A nanobody against the bacterial protein TsaE, one substitution at a time

The target is TsaE, the tRNA threonylcarbamoyladenosine biosynthesis protein, from a member of the Bacteroidota: MIYSLDQIDKVARKIIDDLEEHKVICVNGDMGAGKTTLIKKIGEFLGVSDAIHSPTFAIVNEYHCNDDTPMYHFDFYRITNILEAVNLGIEDYFYSNHLCFIEWSENITNLLPEKYLNINIKLTSESQREISFESYDRRK
The binder is a nanobody of 115 residues, and it started from this sequence: QVQLQESGGGLVQAGGSLRLSCAVSGIVSEIRLPYWYRQAPGKQRELVAIILPGDKLVYADSAKGRFTISRDNTKNTVYLQMDNLKPEDTAVYYCNALGLSGRYWGQGTQVTVSS

In silico complex, binder last:
């Protein structure tokens, strides 16, 4: 699916409608692809009132949706060893049954649970992106 | 409810081997990730080994090449094979598991390595 920034509302709503039972959502793409922007829009539609920022230094930020349930936003850009993530207890969030949006998940691939959603964003031009979806379920 | 019970600890000479067992009982289908931790006197509890999704095995640097984590799902048991033991490996070893309802800990088993 191709979109421009003025269509991001439609893309975010479609993602929310298509989440189904997925709680762990990896948002993949190069720096500048619009990962944090998309996560911010999704959070807005879920009723998050706080400003959403990339948690590159904090690794994870916690937000509250309109039904008061938590939403977690991760950025693993700075993770160089999977043991760093394990020592922080990151897998506890992935098994919490709350929404987890993950940037740079390739740095912690082996820590991802058996079921998760990949959202891939690729720049196709300065003003356009291509988004694709890929669900994984290894328990089947 | 899930319960974890460690066994197999004891006194061993440096260079020796031990195999620790962690019997998992209760609602065993809830368990997702099994761990071994250890805690030496006066030190913080530290990770030893994990089985991650896809049966990926991960070890702390202090355990690499000497310790092997494994599981037998037919016996609902997690193992830690410890070879070439050193006095620095002296600790209480804990089985731990992350499941759908939270994290579960065993009571621990003492391993003492004499020089």
């Amino acid at each position: 699916m191709i979109y421009s920034l003025d269509q991001i509302d439609k893309v975010a709503r479609k993602i929310i409608d298509d989440l189904e039972e997925h709680k762990v959502i990896c948002v993949n793409g190069d720096m500048g692809a619009g990962k944090t922007t998309l996560i911010k829009k999704i959070g807005e539609f879920l009723g998050v009132s706080d400003a959403i920022h990339s948690p590159t230094f904090a690794i994870v930020n916690e937000y509250h949706c309109n039904d008061d349930t938590p939403m977690y936003h991760f950025d693993f850009y700075r993770i160089t060893n999977i043991l760093e993530a394990v020592n922080l207890g990151i897998e506890d969030y992935f098994y919490s049954n709350h929404l987890c949006f993950i940037e740079w998940s390739e740095n912690i691939t082996n820590l991802l649970p058996e079921k998760y959603l990949n959202i891939n964003i690729k720049l196709t031009s300065e003003s356009q992106r291509e988004i694709s979806f890929e669900s994984y379920d290894r328990r089947k | 409810q899930v319960q974890l019970q460690e066994s197999g600890g004891g006194l061993v000479q440096a260079g020796g081997s031990l195999r620790l067992s962690c019997a998992v009982s209760g609602i065993v289908s809830e368990i997702r990730l099994p761990y071994w931790y250890r805690q030496a006197p006066g030190k913080q509890r530290e990770l030893v080994a994990i089985i991650l999704p896809g049966d990926k095995l991960v070890y702390a640097d202090s355990a690499k090449g000497r310790f092997t984590i494994s599981r037998d799902n037919t016996k609902n048991t997690v193992y830690l094979q410890m070879d070439n033991l050193k006095p620095e490996d002296t600790a209480v070893y804990y089985c731990n598991a992350l499941g759908l309802s939270g994290r579960y800990w065993g009571q621990g088993t003492q391993v003492t390595v004499s020089s």

TsaE is an ATPase that helps bacteria make a modified base found in many of their tRNAs. The chain shown here may be only one domain of it. Residues in both proteins are numbered straight along the chains as given, so the nanobody positions do not follow a standard antibody scheme. Every structure and every verdict on binding below was computed; none of it was measured at the bench.

The site on the target mixes greasy and charged surface. Helices supply Ile82, Leu83, Val86, Asn87, Glu91, Asp92, Tyr95, Asn110 and Leu111, while loops add Leu112, Glu114 and Arg138. In the starting model, three binder loops covered this surface. From the first, Arg32 lay against the target's Tyr95, Leu33 touched Glu91 and Tyr95, and Tyr35 hydrogen-bonded to Glu91. From the second, Leu52 sat on Asn110 and Leu111, Lys56 on Asn110, and Val58 on Leu83. From the third, Leu98 rested on Glu91, Asp92 and Tyr95, and Arg103 formed salt bridges with both acids. All the substitutions below are in the binder.

Trial 1 changed two residues of the second loop together, Pro53 to Val and Tyr59 to His. Against the starting design, the pair was predicted to win on binding, and it became the best design so far. Pro53 had only grazed the target around Asn110 and Glu114. Val53 was modelled with a backbone-to-backbone hydrogen bond to the target's Asn110, a second hydrogen bond from its own backbone to that residue, and contact with Arg138. Residue 59 stayed at the margin, near Leu83, before and after. Nearby, the binder's Leu52 reached Ile82 and its Leu100 reached Tyr95. A likely factor is that proline's backbone is more limited in hydrogen bonding than valine's, but the two substitutions were never separated.

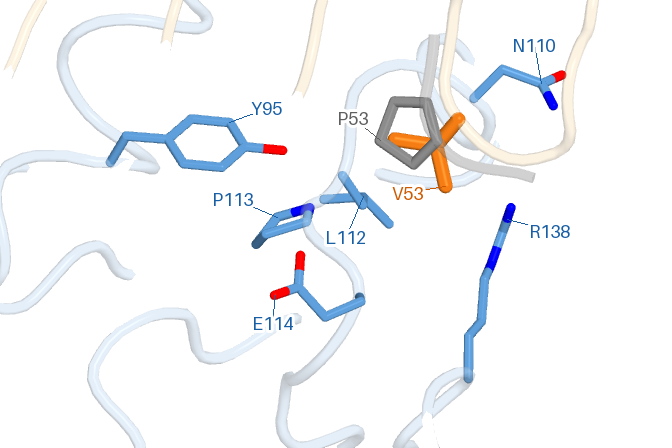
Pro53 to Val, with the old side chain in gray, the new one in orange and target residues including Asn110 and Arg138 in blue. The close-ups each come from a single predicted structure, whose polar contacts are dashed; the description keeps to bonds found in a majority of the models.

Trial 2 replaced Arg32, in the first loop, with Pro. In comparison to the best design so far, this binder showed a predicted loss of affinity, and it was not kept. Arg32 had been resting on the target's Tyr95 and forming a salt bridge with Glu114, though it also sat near the positively charged Arg139. Pro32 kept only a faint touch on Tyr95. The binder's Glu30 picked up a salt bridge with Arg139, which evidently did not make up the difference. The simplest inference is that an uncharged proline cannot replace the attraction between arginine and Glu114.

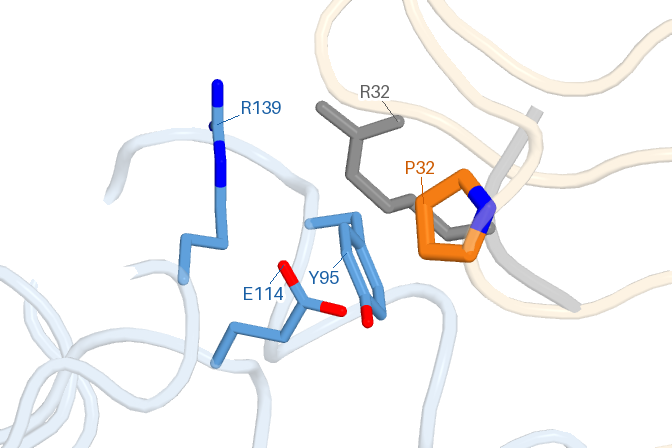
Arg32 to Pro, beside the target's Tyr95, Glu114 and Arg139.

Trial 3 took Leu52, in the second loop, to Gly. With Gly52 in place, the target was predicted to be engaged far worse than by the best design so far, which stayed as it was. Leu52 had been covering the target's Ile82, Asn110 and Leu111. The variant could not be placed reliably on the target, so there are no new contacts to read. Glycine has no side chain, and losing leucine's greasy bulk from this patch probably accounts for much of the damage.

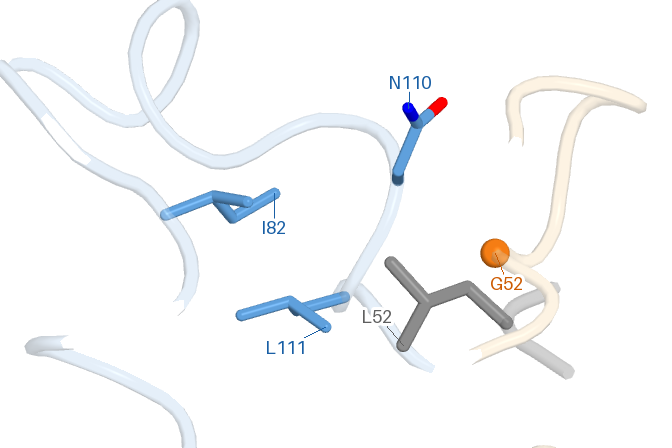
Leu52 to Gly, beside the target's Ile82, Asn110 and Leu111.

Trial 4 combined Tyr35 to His, in the first loop, with Gly99 to Gln, in the third. Against the best design so far, the pair was expected to lose on binding by a wide margin, and neither change was carried forward. Tyr35 had both touched the target's Glu91 and hydrogen-bonded to it, while Gly99 had merely brushed Tyr95. No dependable placement came out for the double variant. Histidine is smaller than tyrosine and may fill the space over Glu91 less well, but the larger side chain at position 99 could equally be to blame.

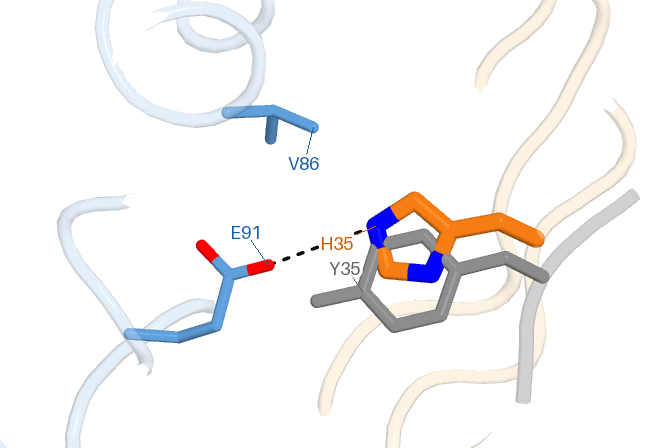
Tyr35 to His, beside the target's Val86 and Glu91.

Trial 5 changed Leu98, in the third loop, to Glu. In comparison to the best design so far, the binder carrying Glu98 showed a large predicted loss of affinity, and Leu98 stayed. That leucine had been lying across the target's Glu91, Asp92 and Tyr95. The variant had no trustworthy pose of its own, but charge offers a plain reason: the substitution brings a negative side chain to a spot beside two negative target residues.

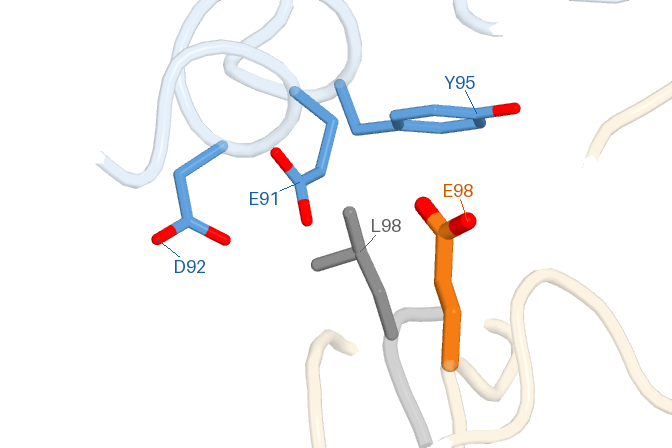
Leu98 to Glu, laid onto the earlier design's pose, beside the target's Glu91, Asp92 and Tyr95.

Trial 6 paired Val58 to Pro, in the second loop, with Leu98 to Tyr, in the third. With both in place, the target was predicted to be engaged far worse than by the best design so far, and both were dropped. Val58 had been contacting the target's Leu83, and Leu98 had kept its place over Glu91, Asp92 and Tyr95. The model gave no reliable arrangement for the variant. Tyrosine is bulkier and more polar than leucine, which may suit the spot poorly, yet Pro58 may have done as much harm.

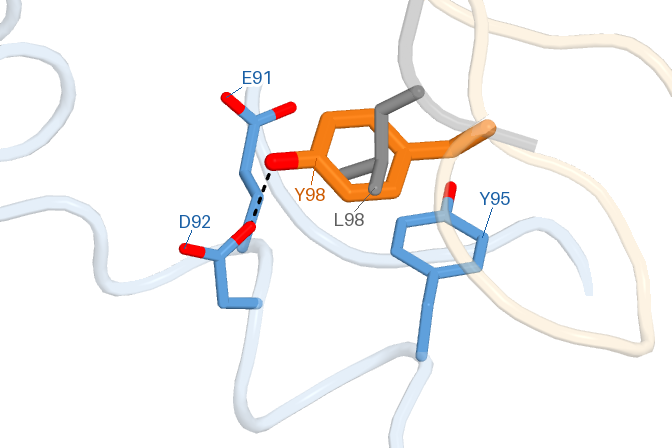
Leu98 to Tyr, beside the target's Glu91, Asp92 and Tyr95.

Trial 7 returned to position 53, changing Val53 to Tyr. Against the best design so far, this substitution was predicted to tie on binding, so Val53 was retained. Tyr53 kept both backbone hydrogen bonds to the target's Asn110 and the contact with Arg138, and its larger side chain also lay against Asn110. The binder's Arg32 gained contact with Glu114. Since the backbone bonds survived, they may matter more here than the size of the side chain.

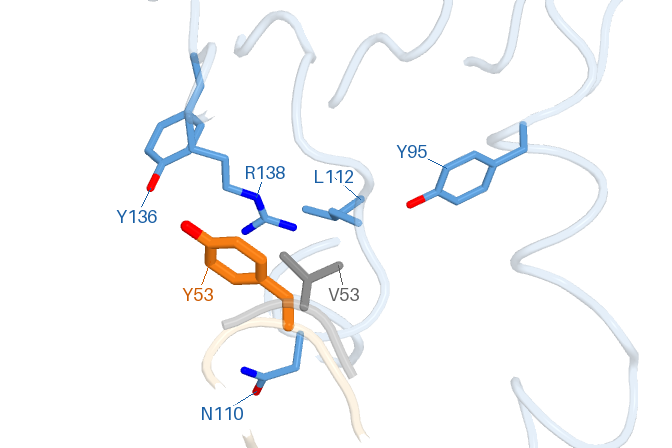
Val53 to Tyr, beside target residues including Asn110, Tyr136 and Arg138.

Trial 8 changed Arg103, in the third loop, to Gln. In comparison to the best design so far, the binder with Gln103 showed a large predicted loss of affinity, and the arginine was kept. Arg103 had been forming salt bridges with the target's Glu91 and Asp92. The variant could not be placed with any certainty. Glutamine is polar but carries no charge, so it cannot form those salt bridges, and that is the likeliest cause.

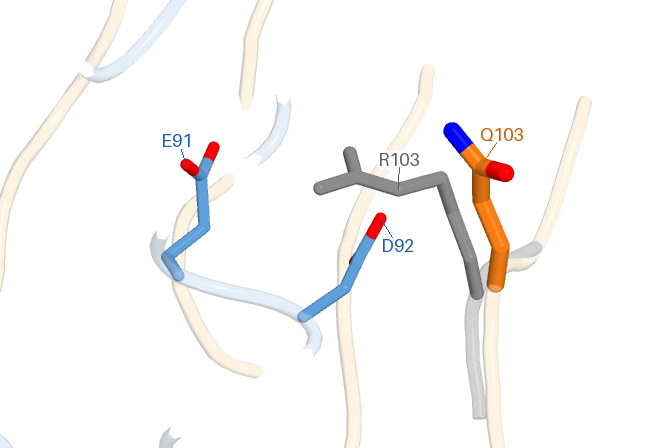
Arg103 to Gln, laid onto the earlier design's pose, beside the target's Glu91 and Asp92.

Trial 9 made two changes in the third loop, Gly99 to Thr and Arg103 to Val. With this pair, the target was predicted to be engaged far worse than by the best design so far, which was left unchanged. Again there was no dependable pose to examine. Valine, like glutamine, has no charge to offer Glu91 and Asp92. Since losing Arg103 alone had already been predicted to be very costly, that loss could be enough to explain the result; what Thr99 added cannot be told.

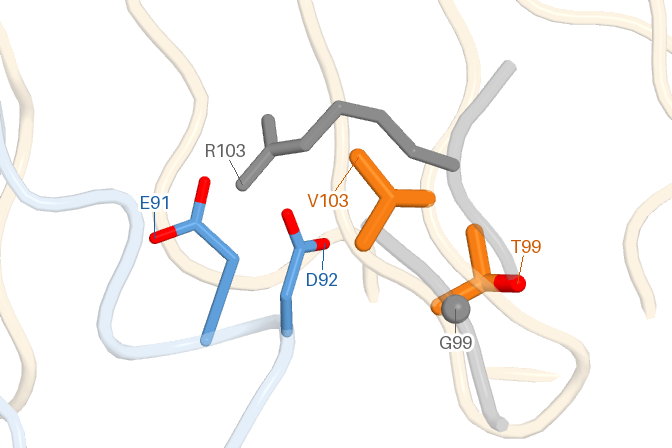
Arg103 to Val and Gly99 to Thr, beside the target's Glu91 and Asp92.

Trial 10 changed Gly54, in the second loop, to Arg. Against the best design so far, Arg54 was predicted to lose on binding, and Gly54 stayed. The glycine had made no steady contact with the target. The new arginine lay against the target's Arg138, placing two positive charges close together. Meanwhile, Val53 lost one of its hydrogen bonds to Asn110, and the binder's Leu100 came away from Tyr95. Repulsion between the two arginines is a reasonable explanation.

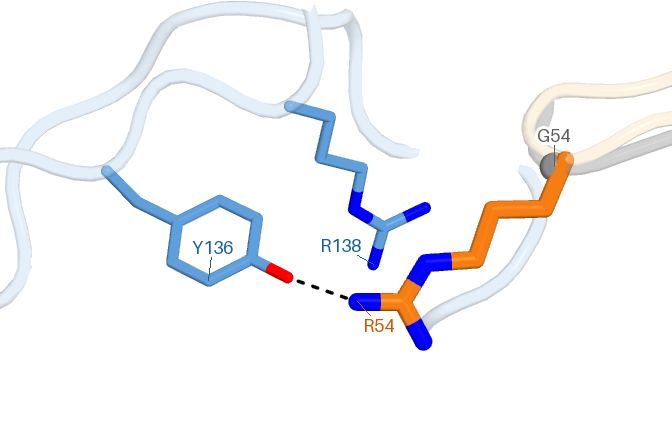
Gly54 to Arg, beside the target's Tyr136 and Arg138.

Trial 11 changed Leu33, in the first loop, to Phe. In comparison to the best design so far, the binder carrying Phe33 showed a predicted gain in affinity and took over as the new best. In the model just before it, Leu33 had touched only the target's Glu91. Phe33 reached Glu91, Tyr95 and Leu111 together. The binder's Arg32 also gained contact with Glu114, and its Ile50 with Val86. A larger, aromatic side chain probably covers more of the greasy surface here than leucine could.

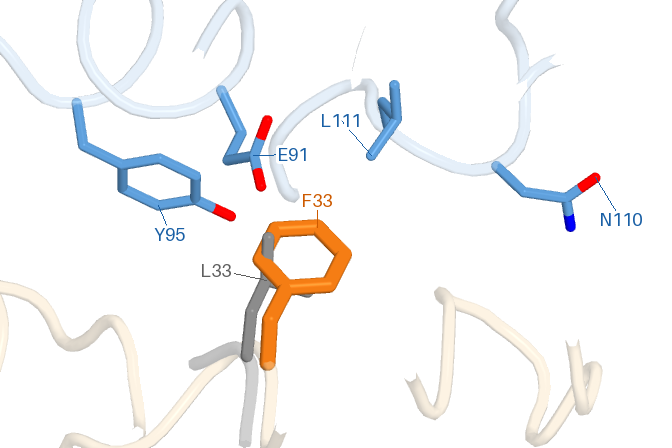
Leu33 to Phe, beside the target's Glu91, Tyr95, Asn110 and Leu111.

Trial 12 joined Val53 to Ser, in the second loop, with Leu98 to Tyr, in the third. With the two together, the target was predicted to be engaged far worse than by the best design so far, and both were discarded. Val53 had been bonded through its backbone to the target's Asn110 and had touched Arg138, while Leu98 sat over the two acids and Tyr95. No reliable pose was available for the variant. Serine is smaller and more polar than valine, but Tyr98 had also been present in an earlier pair with a large predicted loss, so the blame cannot be divided.

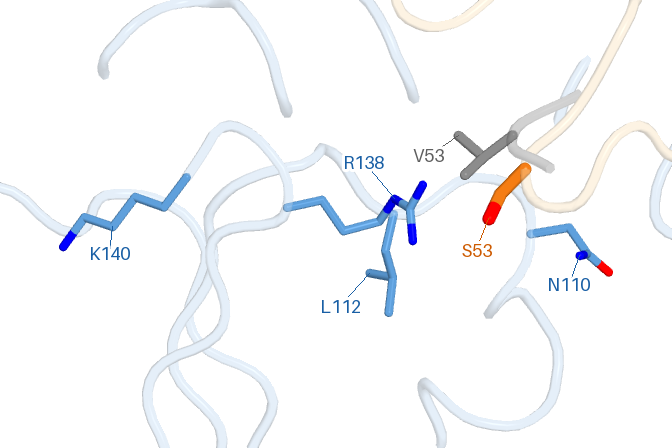
Val53 to Ser, beside target residues including Asn110, Leu112 and Arg138.

Trial 13 tried Leu98 to Val by itself. Against the best design so far, Val98 was predicted to lose heavily on binding, and the leucine remained. This time the pose could be read. Val98 still touched the target's Glu91 but no longer reached Asp92 or Tyr95, while the binder's Tyr35 gained contact with Val86. Valine is greasy like leucine but shorter, and that lost reach is the probable reason.

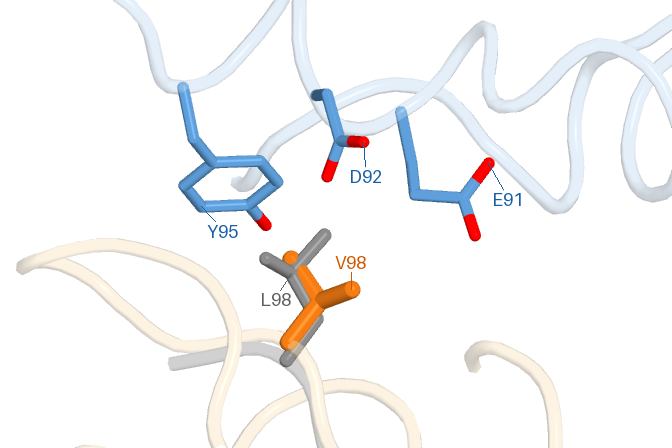
Leu98 to Val, beside the target's Glu91, Asp92 and Tyr95.

Trial 14 changed Leu57, in the second loop, to Pro. In comparison to the best design so far, the binder with Pro57 showed a predicted gain in affinity and became the new best. Neither the leucine nor the proline made steady contact with the target, and no other contact was seen to change. The contacts therefore do not explain this result.

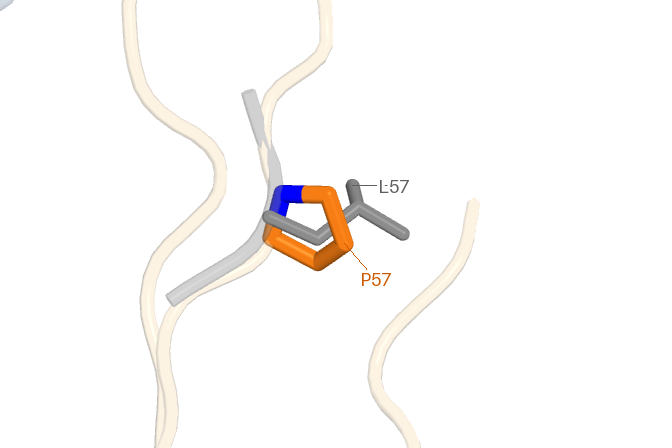
Leu57 to Pro, with no target residue close enough to be drawn.

Trial 15 combined Tyr35 to Trp, in the first loop, with Leu100 to Val, in the third. With both in place, the target was predicted to be engaged far worse than by the best design so far, and neither was adopted. Tyr35 had touched the target's Val86 and Glu91 and hydrogen-bonded to Glu91; Trp35 held none of this. Leu100 had rested on Tyr95, and Val100 did not. The binder's Leu52 lost Leu111 and its Leu98 lost Asp92, while Leu47 gained Leu83. Tryptophan's extra bulk may fit poorly at position 35, though the shorter Val100 could share the blame.

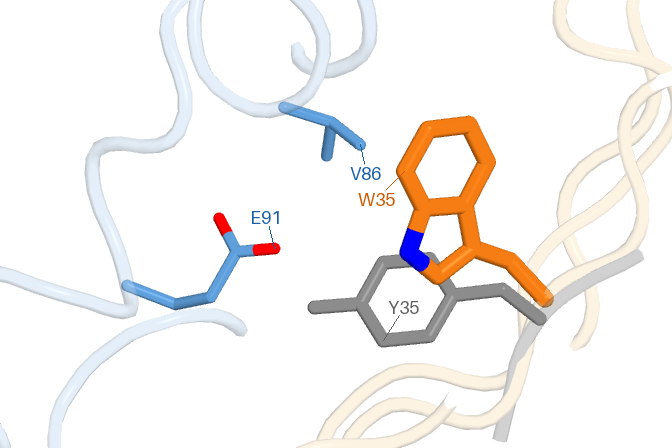
Tyr35 to Trp, beside the target's Val86 and Glu91.

Trial 16 changed Leu98 to Phe. Against the best design so far, Phe98 was predicted to lose on binding, though not by the wide margin seen with Glu98 or Val98. It still touched the target's Glu91, Asp92 and Tyr95, and the binder's Leu47 and Arg103 even gained contacts, with Leu83 and Glu91. The contact list does not account for the loss. Phenylalanine's rigid ring may simply fit this space less well than leucine.

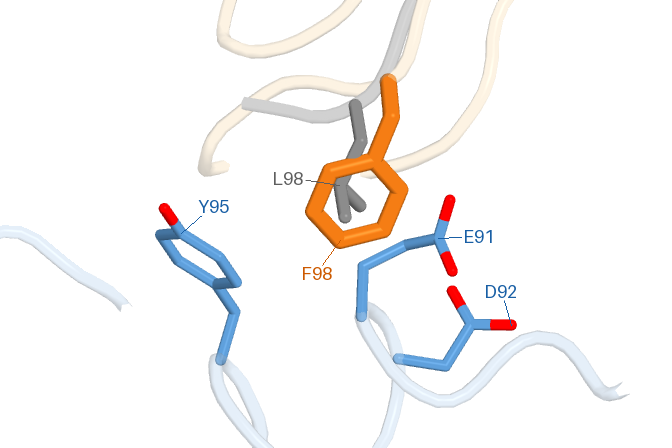
Leu98 to Phe, beside the target's Glu91, Asp92 and Tyr95.

Trial 17 made two changes in the third loop, Leu98 to Val and Leu100 to Ile. In comparison to the best design so far, the pair showed a large predicted loss of affinity, and both leucines stayed. Val98 kept the target's Glu91 and Tyr95 but lost Asp92, and Ile100 only skimmed Tyr95. The shorter Val98 had been predicted to be very costly by itself, so it may explain most of this; the part played by Ile100 remains open.

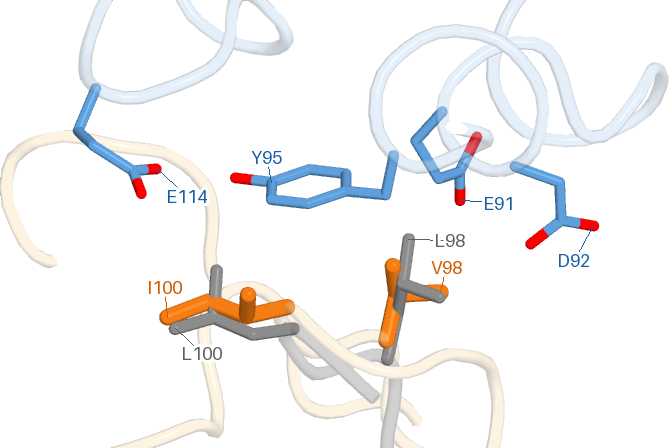
Leu98 to Val and Leu100 to Ile, beside the target's Glu91, Asp92, Tyr95 and Glu114.

The overall best was the design that took on Pro57, which also carries Val53, His59 and Phe33. It is predicted to bind far better than the starting nanobody, through a confidently modelled interface. Its sequence: QVQLQESGGGLVQAGGSLRLSCAVSGIVSEIRFPYWYRQAPGKQRELVAIILVGDKPVHADSAKGRFTISRDNTKNTVYLQMDNLKPEDTAVYYCNALGLSGRYWGQGTQVTVSS

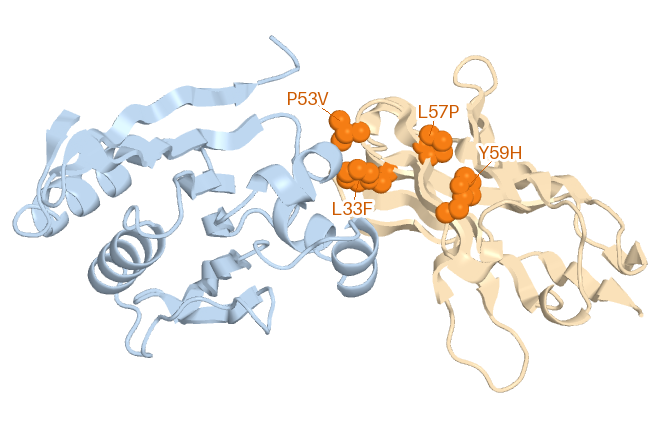
The whole final complex, with the target in pale blue, the binder in pale orange and the side chains that differ from the start shown as orange spheres.

What, then, do the predictions favor against this target? At its center are Glu91, Asp92 and Tyr95. They favor a positive charge at binder position 103, where arginine can pair with both acids, and leucine at 98, where a negative, shorter or aromatic side chain each lost when tried alone. Tyr35 looks worth keeping for its hydrogen bond to Glu91, although its replacements were tested only alongside other changes. The same caution applies to Leu100 and Val58.

Around that center, the target's greasy surface favors a large aromatic side chain at 33 and leucine at 52. Arginine at 32 appears useful for reaching Glu114 and Tyr95. At 53, valine and tyrosine were predicted to do equally well, both with backbone bonds to Asn110; proline and serine look less promising, but neither was judged in isolation. Proline at 57 is favored for reasons the contacts do not show. The main things to avoid are negative charge beside Glu91 and Asp92, added positive charge at 54 near Arg138, and trimming the leucines that cover the greasy patches.